Scientist: The target is the N-acetylglucosamine and glucose PTS protein EIICBA from Lactobacillales, possibly just one domain of it.

Target sequence: MFGFKKKDSTVKLFAPVDGEFVKIEKVSDPVFSEKAMGDGFAVRPSCSTIVSPVSATIKSIFRTKHAIGLVTNSKIEILLHMGLDTVELNGAPFKISVHEGDQVAAGDVLGSMNIDYITEHDKDPIVITILTNMDLIQNFSTNTSGKVKAGDEVGKAVLK

Starting minibinder, 63 residues: SFRDIVEELMEELGLGVSVKESRSSYIVVVRKGEKRFVFMFSKKEVEEKMEEYIEEILEAVLQ

Modelled complex:
Amino acid sequence: MFGFKKKDSTVKLFAPVDGEFVKIEKVSDPVFSEKAMGDGFAVRPSCSTIVSPVSATIKSIFRTKHAIGLVTNSKIEILLHMGLDTVELNGAPFKISVHEGDQVAAGDVLGSMNIDYITEHDKDPIVITILTNMDLIQNFSTNTSGKVKAGDEVGKAVLK
Amino acid sequence: SFRDIVEELMEELGLGVSVKESRSSYIVVVRKGEKRFVFMFSKKEVEEKMEEYIEEILEAVLQ
């Protein structure tokens, strides 16, 4: 490679919550399951604590607190989407303990999600991790199934 | 509609835009050079909050 410097070509992805691993294709909203937002994975949560699925900087915390945007040093953008249709809950089930601009390691606590509140309001509490800029990514793969704990490695993205 | 307004406005600014919809949200992705901005807005609230949502987009992309 003439003058090309080796970049970190792999970004590891981690479970953001304790629960059951779910392939993104099985998420019940087509915008996610058909990968219109990008590739990714989900976890059906068994616990309220949400951790970062990646080592990154917090890029955004959405006004309704149901989603967090993260950006890695390699410029991969991750959307952590907590629940389905939870934008309609206007932040009520979420406590976010980080701020935009904070640097986090994979597995660092980001906040909590009140699963019972979400289900009592007829919403699905599934937690979705999405790589939103797939044009930078050569390959995304997951290497787990079944039960996971927050901070378990579940997959990787290989950069172009 | 909200989609139409956002798409026309970003086009006037020369910015790339994609508007996707979940069951409950408008999901707006704006490209400005190498920067990407992602916004999610409640469909139930968009008619009441149209101006607020547009201002949020503009504030972010015009910095």
């Amino acid at each position: 490679m003439f003058g090309f410097k080796k970049k970190d070509s792999t970004v590891k992805l981690f479970a953001p919550v304790d629960g059951e691993f779910v392939k993104i294709e099985k998420v019940s909203d087509p915008v996610f399951s058909e990968k219109a937002m990008g590739d990714g994975f989900a976890v059906r949560p068994s616990c309220s604590t949400i951790v970062s699925p990646v080592s990154a900087t917090i890029k955004s915390i959405f006004r309704t607190k149901h989603a967090i945007g993260l950006v890695t040093n390699s410029k991969i953008e991750i959307l952590l989407h907590m629940g389905l249709d939870t934008v309609e809950l206007n932040g009520a089930p979420f406590k976010i303990s980080v701020h935009e601009g904070d640097q986090v390691a994979a597995g660092d606590v980001l906040g909590s999600m009140n699963i019972d509140y979400i289900t009592e309001h007829d919403k699905d509490p599934i937690v979705i991790t999405i790589l939103t800029n797939m044009d930078l990514i050569q390959n995304f793969s997951t290497n787990t199934s079944g039960k996971v704990k927050a901070g378990d490695e579940v997959g990787k993205a290989v950069l172009k | 509609s909200f989609r139409d307004i956002v798409e026309e406005l970003m086009e006037e600014l020369g910015l790339g835009v994609s508007v996707k919809e979940s069951r409950s949200s408008y999901i707006v992705v704006v490209r400005k050079g190498e920067k990407r901005f992602v916004f999610m807005f409640s469909k139930k609230e968009v008619e009441e909050k149209m101006e607020e949502y547009i201002e949020e987009i503009l504030e972010a992309v015009l910095q």

How does the binder sit?

Colleague: Its strands lie against the target, with Ile27 on target Met37, Val38 on target Phe62, and Met40 against target Phe62, His66, Leu79 and His81. A binder loop puts Ser22 on target Val31, and Arg23 and Ser24 by target Asp85. The binder's Arg36, Lys44 and Glu56 form salt bridges with target Glu77, Glu88 and Arg63, respectively. All structures and outcomes here are computed, and only experiments could confirm them.

Scientist: What does Lys35Arg do in the binder's third strand?

Colleague: Predicted affinity is essentially unchanged, so the starting design stays. Neither side chain makes a steady target contact, and the positive charge is preserved.

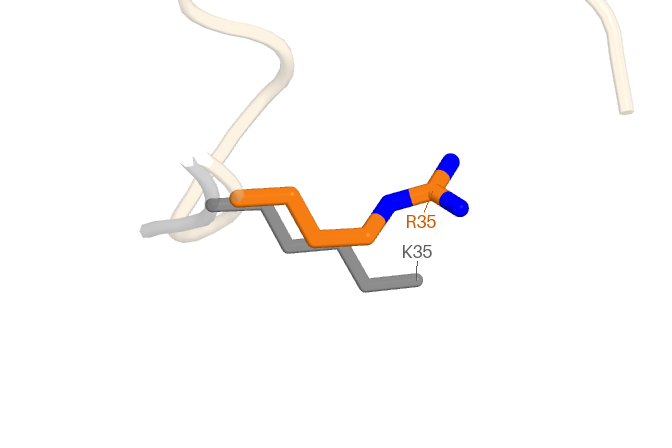
Lys35Arg has no target residue near enough to draw; close-ups show old side chains in gray, new ones in orange and target residues in blue. In every panel, a dashed line is a polar contact in that particular model; only those that persist from model to model count as bonds in the text.

Scientist: What about Arg23Gln + Glu52Asp, in the loop and second helix?

Colleague: Predicted affinity decreases sharply. Arg23 forms salt bridges with target Asp29 and Asp85, whereas neutral glutamine only grazes them. Position 52 has no steady contact either way. Losing the positive charge beside these acids is a likely cause, though the edits aren't separated.

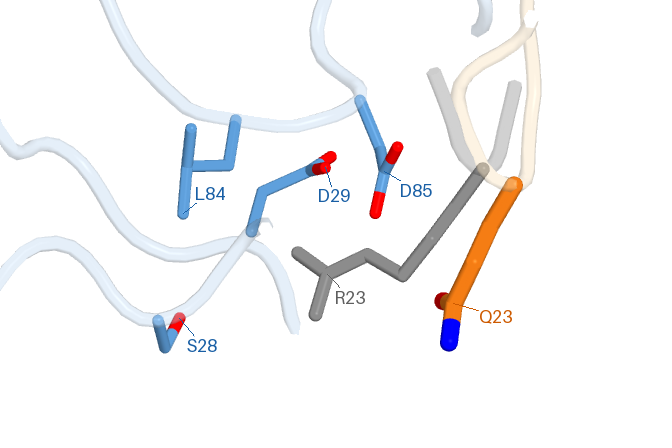
Arg23Gln beside target Ser28, Asp29, Leu84 and Asp85.

Scientist: And Glu21Ala + Arg23Gln?

Colleague: This mutant is far inferior by the score. Position 21, in the first strand, only brushes target Val31 before and after. Gln23 keeps the backbone hydrogen bond to target Asp29 but loses the salt bridges. Both mutants with Gln23 fare badly, which strengthens the suspicion against it.

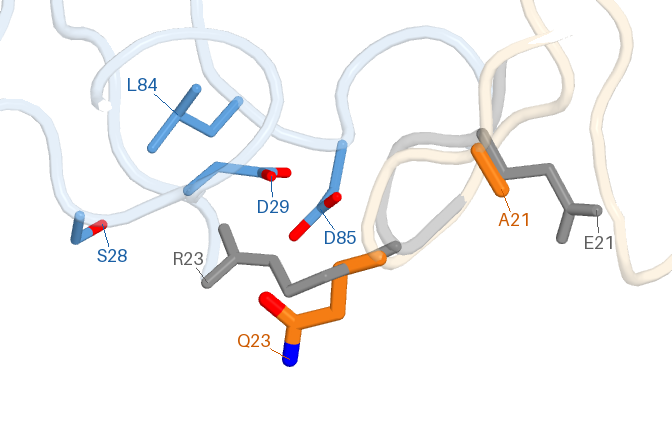
Glu21Ala + Arg23Gln, with target Ser28, Asp29, Leu84 and Asp85.

Scientist: How does Phe39Pro + Phe41Ile fare in the third strand?

Colleague: There is a large decrease in predicted affinity, and the binder can't be placed reliably. The phenylalanines make only glancing contact with target Phe62 and Val87. Proline lacks the backbone NH used in strand pairing, so the damage may be to the binder's own fold.

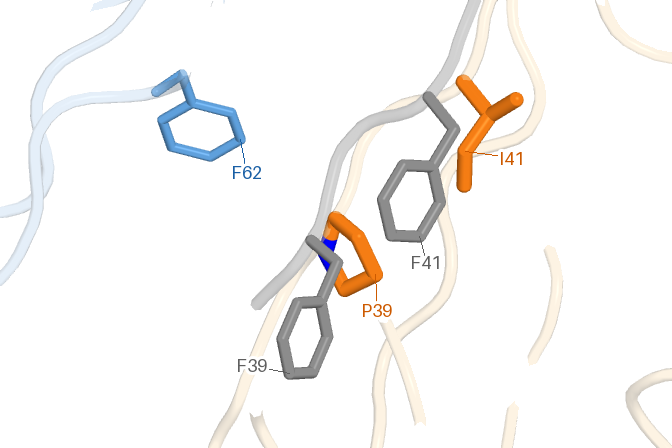
Phe39Pro + Phe41Ile near target Phe62.

Scientist: What happens with Ser22His + Arg23Asn in the loop?

Colleague: Predicted affinity falls steeply, with no dependable binding arrangement. Histidine adds bulk where serine rests on target Val31, and asparagine removes the charge that pairs with target Asp29 and Asp85. Either could be responsible.

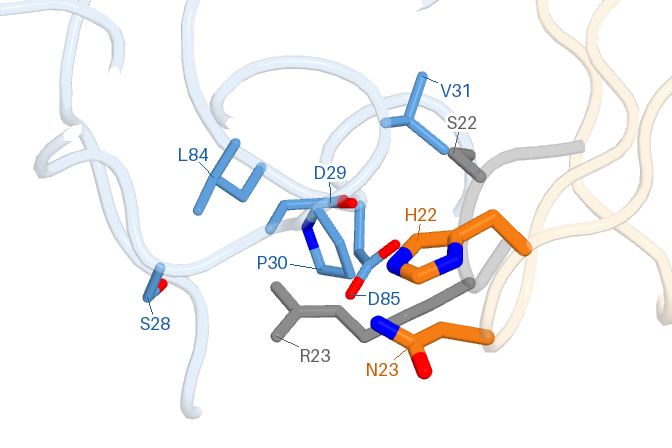
Ser22His + Arg23Asn, with target residues including Asp29, Val31 and Asp85.

Scientist: And Glu21Gly + Glu45Leu?

Colleague: By the score, it is much inferior to the start. In the second helix, leucine can't make Glu45's hydrogen bond to target Asn90, and neighboring Lys44 loses target Glu88. Gly21 gives up a faint touch on target Val31 and may loosen the first strand. The blame can't be divided.

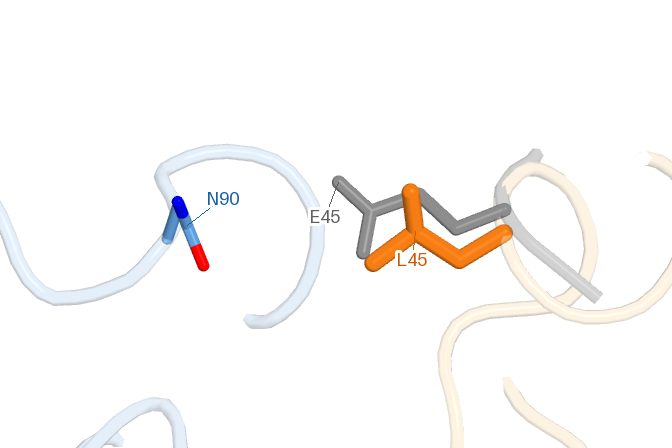
Glu45Leu near target Asn90.

Scientist: What does Phe39Val + Tyr53Leu give?

Colleague: Predicted affinity decreases. These positions, in the third strand and second helix, only skim target Phe62 and Arg63 before and after. Binder Glu45 trades target Asn90 for Arg63, and Lys44 lets go of target Glu88. Shrinking the aromatic side chains may shift the helix against the strands.

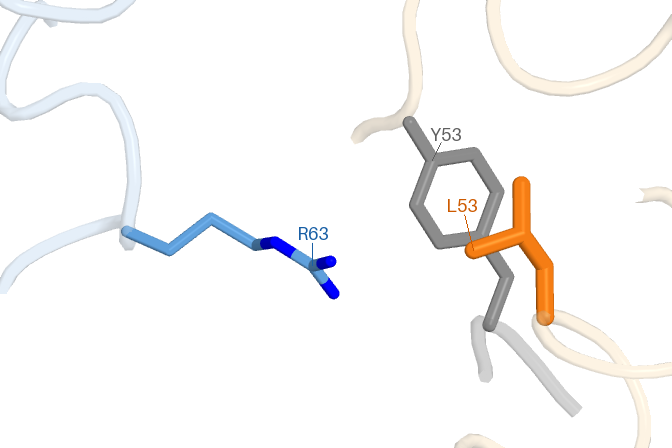
Tyr53Leu near target Arg63.

Scientist: What about Ser25Glu in the second strand?

Colleague: Predicted affinity increases, making this the best design so far. Serine hardly reaches target Val87. Glutamate packs against it and hydrogen-bonds to target His66 and His81, so its longer reach and carboxylate seem to suit this spot. The gain comes despite binder Glu45 losing its bond to target Asn90.

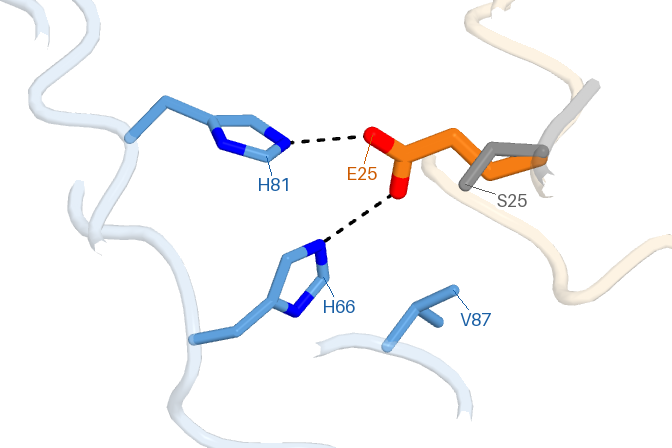
Ser25Glu with target His66, His81 and Val87.

Scientist: With Glu25 carried forward, what does Ser22Tyr do?

Colleague: It causes a large drop in predicted affinity, and no reliable placement emerges. Serine sits against target Val31, where a ring probably has too little room. That would also fit the earlier His22 mutant.

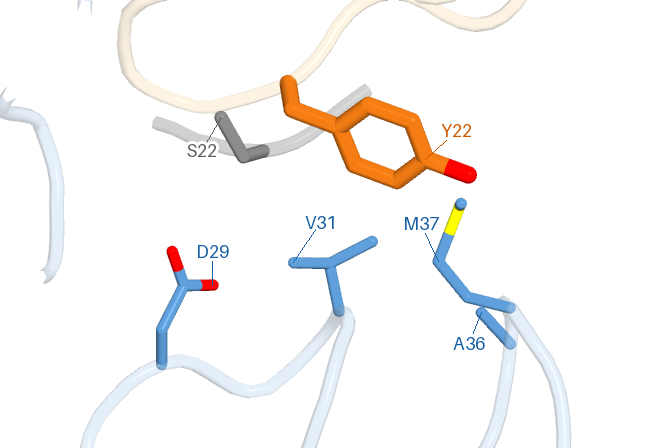
Ser22Tyr with target Asp29, Val31, Ala36 and Met37.

Scientist: And Ser22Ala + Met40Leu?

Colleague: This mutant is superior by the score and becomes the best design so far, with Glu25 retained. Ala22 stays on target Val31, a reasonable match for a small nonpolar group. Leu40, in the third strand, keeps target Phe62 and His66 but drops methionine's contacts with Ala67 and Leu79.

Nearby, binder Ile27 gains packing on target Phe32, and Arg23 and Ser24 gain hydrogen bonds to target Ser28 and Glu88, respectively. The salt bridges from Arg23 to target Asp29 and Lys44 to target Glu88 disappear. The fit may be better overall, but neither edit can take sole credit.

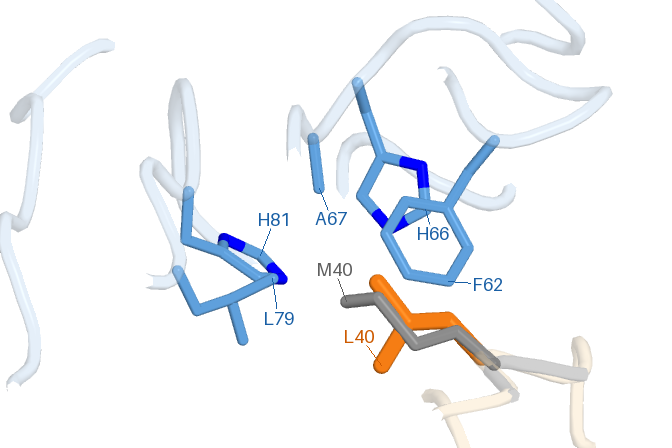
Met40Leu with target Phe62, His66, Ala67, Leu79 and His81.

Scientist: On that design, how does Glu25Tyr + Glu56Ala do?

Colleague: Predicted affinity decreases greatly, and the binder's position becomes uncertain. The edits remove both the carboxylate that bonds to target His66 and His81 and the one on the second helix that pairs with target Arg63. Tyrosine may also crowd the histidines.

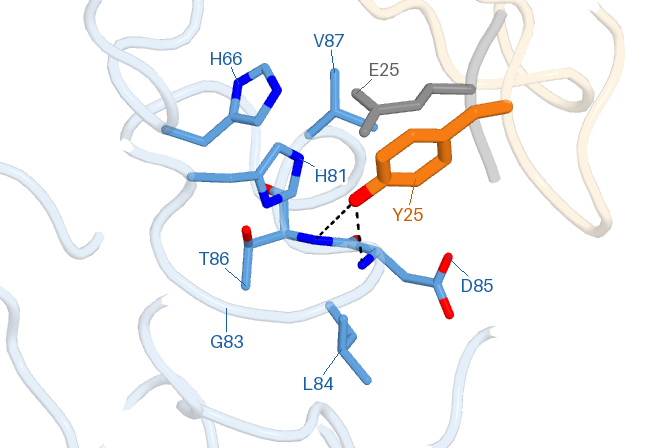
Glu25Tyr with target residues including His66, His81 and Val87.

Scientist: What about Lys20Leu in the first strand?

Colleague: The score is about level, so Lys20 stays. Lysine here rests on target Met37, and leucine extends that nonpolar contact to Val31 and Ala36. Binder Ile27 loses target Phe32, however, which may cancel the benefit.

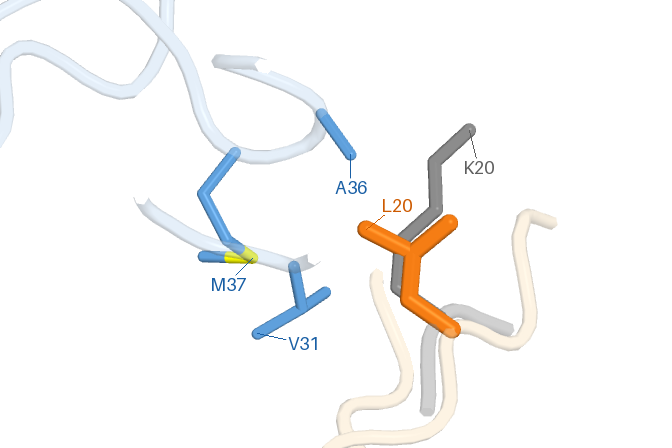
Lys20Leu with target Val31, Ala36 and Met37.

Scientist: And Val29Met + Ser42Asn, in the second and third strands?

Colleague: Predicted affinity holds roughly steady, and neither edit is kept. The longer Met29 packs on target Met37, which valine scarcely reaches, while Asn42 rests on target Val87 as serine does. Elsewhere, binder Ile27 loses target Phe32, and Arg36 switches its salt bridge from target Glu77 to Asp135. Contacts seem to be exchanged without net gain.

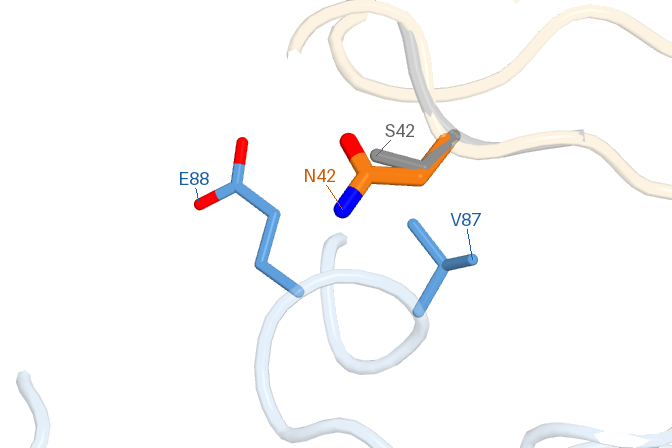
Ser42Asn beside target Val87 and Glu88.

Scientist: What does Glu25His do?

Colleague: It is far inferior by the score, with no trustworthy model of the complex. A mostly neutral ring replaces the carboxylate bonded to target His66 and His81. Since serine is tolerated here, poor fit of the ring may add to the loss of those bonds, as it may with tyrosine.

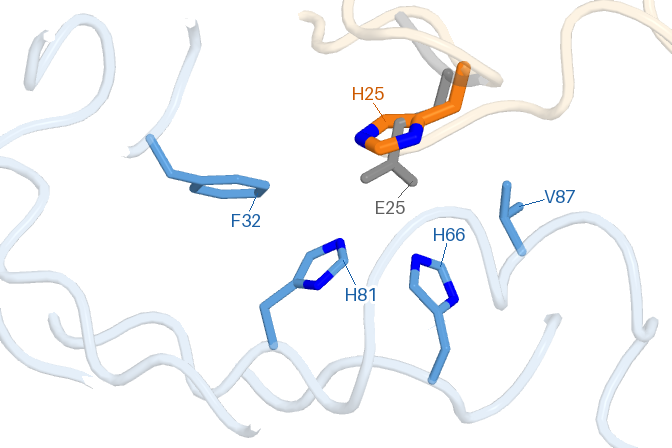
Glu25His with target Phe32, His66, His81 and Val87.

Scientist: How about Phe37Glu + Ser42Asn in the third strand?

Colleague: There is no clear change in predicted affinity, so the best design so far stands. Phe37 has no steady target contact, and glutamate comes only into marginal contact with target Lys59. Asn42 again preserves the packing on target Val87, suggesting that either small polar residue serves.

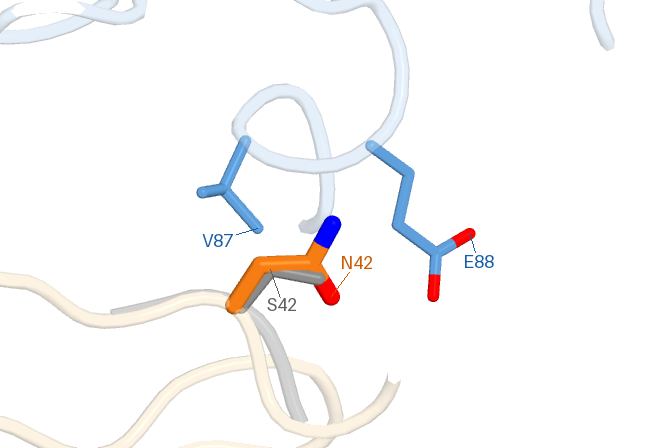
Ser42Asn next to target Val87 and Glu88.

Scientist: And Ser24Asn + Arg36His?

Colleague: A marked decrease in predicted affinity follows. In the loop, Asn24 keeps serine's hydrogen bond to target Asp85 but loses the one to Glu88. In the third strand, His36 retains the backbone bond to target Lys59, but has only a hydrogen bond to Glu77 in place of arginine's salt bridge, and no longer bonds to Thr132. Arginine's reach and charge probably matter, though Asn24 may contribute.

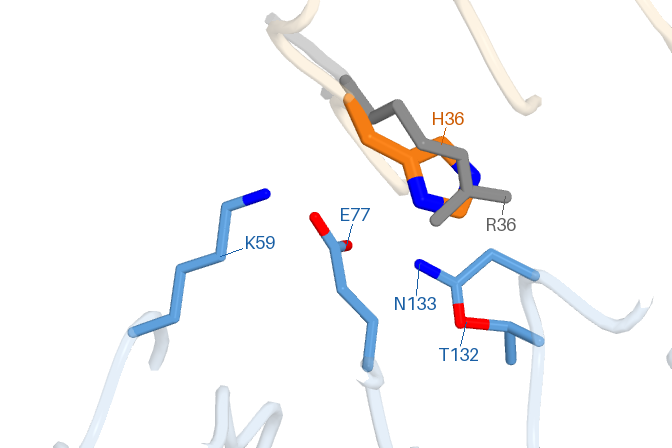
Arg36His with target Lys59, Glu77, Thr132 and Asn133.

Scientist: What comes of Phe41Lys + Lys44Arg?

Colleague: The score is much the same, and the edits aren't adopted. Phe41, in the third strand, just brushes target Arg63, and lysine there makes no steady contact. On the second helix, either basic residue at 44 only grazes target Glu88. Both positions appear peripheral in this design.

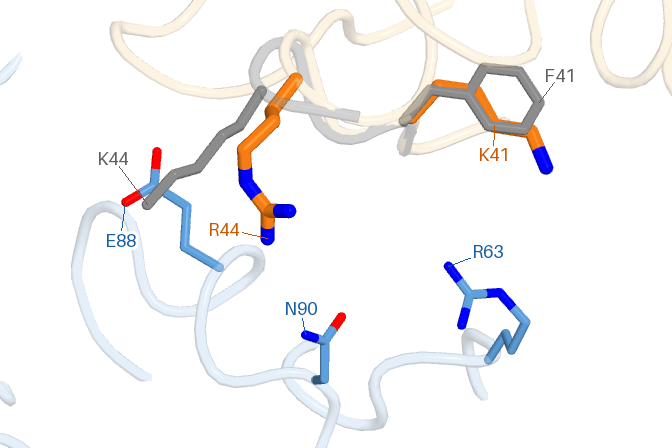
Phe41Lys + Lys44Arg, with target Arg63, Glu88 and Asn90.

Scientist: And Arg23Lys?

Colleague: Predicted affinity is about equal, so Arg23 remains. Lysine keeps the backbone bond to target Asp29 and the packing on Asp85, but loses the Asp85 salt bridge and the bonds to Ser28. Binder Lys44 regains its salt bridge with target Glu88. Given the Gln23 and Asn23 mutants, positive charge near the acidic patch may matter more than any particular bond.

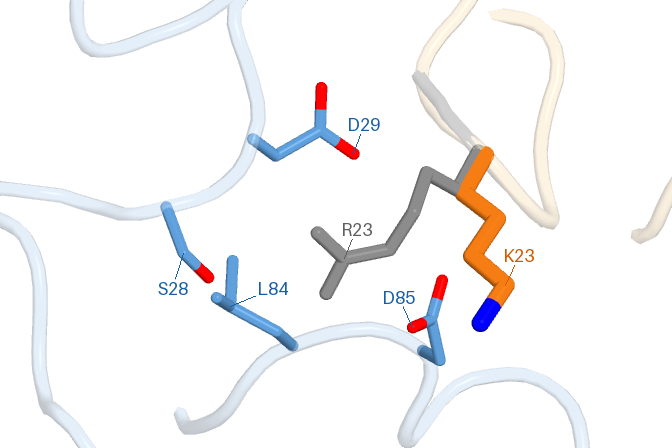
Arg23Lys with target Ser28, Asp29, Leu84 and Asp85.

Scientist: Which design is best overall?

Colleague: Ser22Ala + Ser25Glu + Met40Leu, which is far superior to the start by the score and has a confidently predicted interface.

Final sequence: SFRDIVEELMEELGLGVSVKEARSEYIVVVRKGEKRFVFLFSKKEVEEKMEEYIEEILEAVLQ

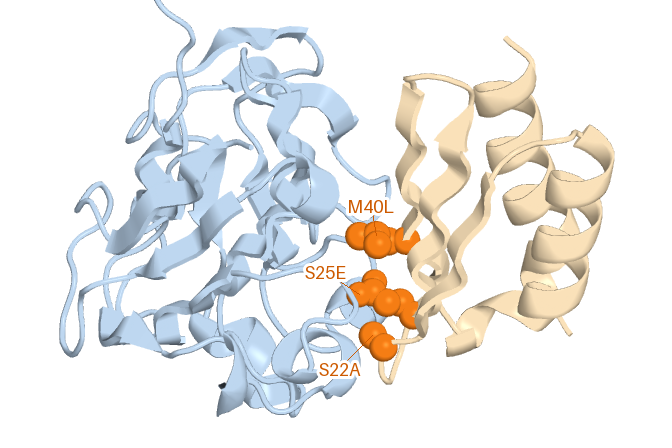
The final complex, with the target pale blue, the binder pale orange and the side chains that differ from the start as orange spheres.

Scientist: So what does this target want from a binder?

Colleague: The predictions favor glutamate at binder position 25, reaching target His66 and His81, which is the one gain traced to a single edit. They favor a small residue at 22 against target Val31, and arginine or lysine at 23 by target Asp29 and Asp85.

The best design also has nonpolar Ile27 on target Phe32 and Met37, with Val38 and Leu40 on target Phe62. Around these, Ser24 bonds to target Asp85 and Glu88, Arg36 to target Glu77 and Thr132, and Glu52 and Glu56 pair with target Arg63. The individual worth of these contacts is less certain.

The predictions argue against rings at 22 or 25 and, on evidence from paired edits only, against neutral residues at 23, histidine at 36 and replacing Phe39, especially with proline. Extra nonpolar contact from position 20 or 29 brings no clear gain in predicted affinity.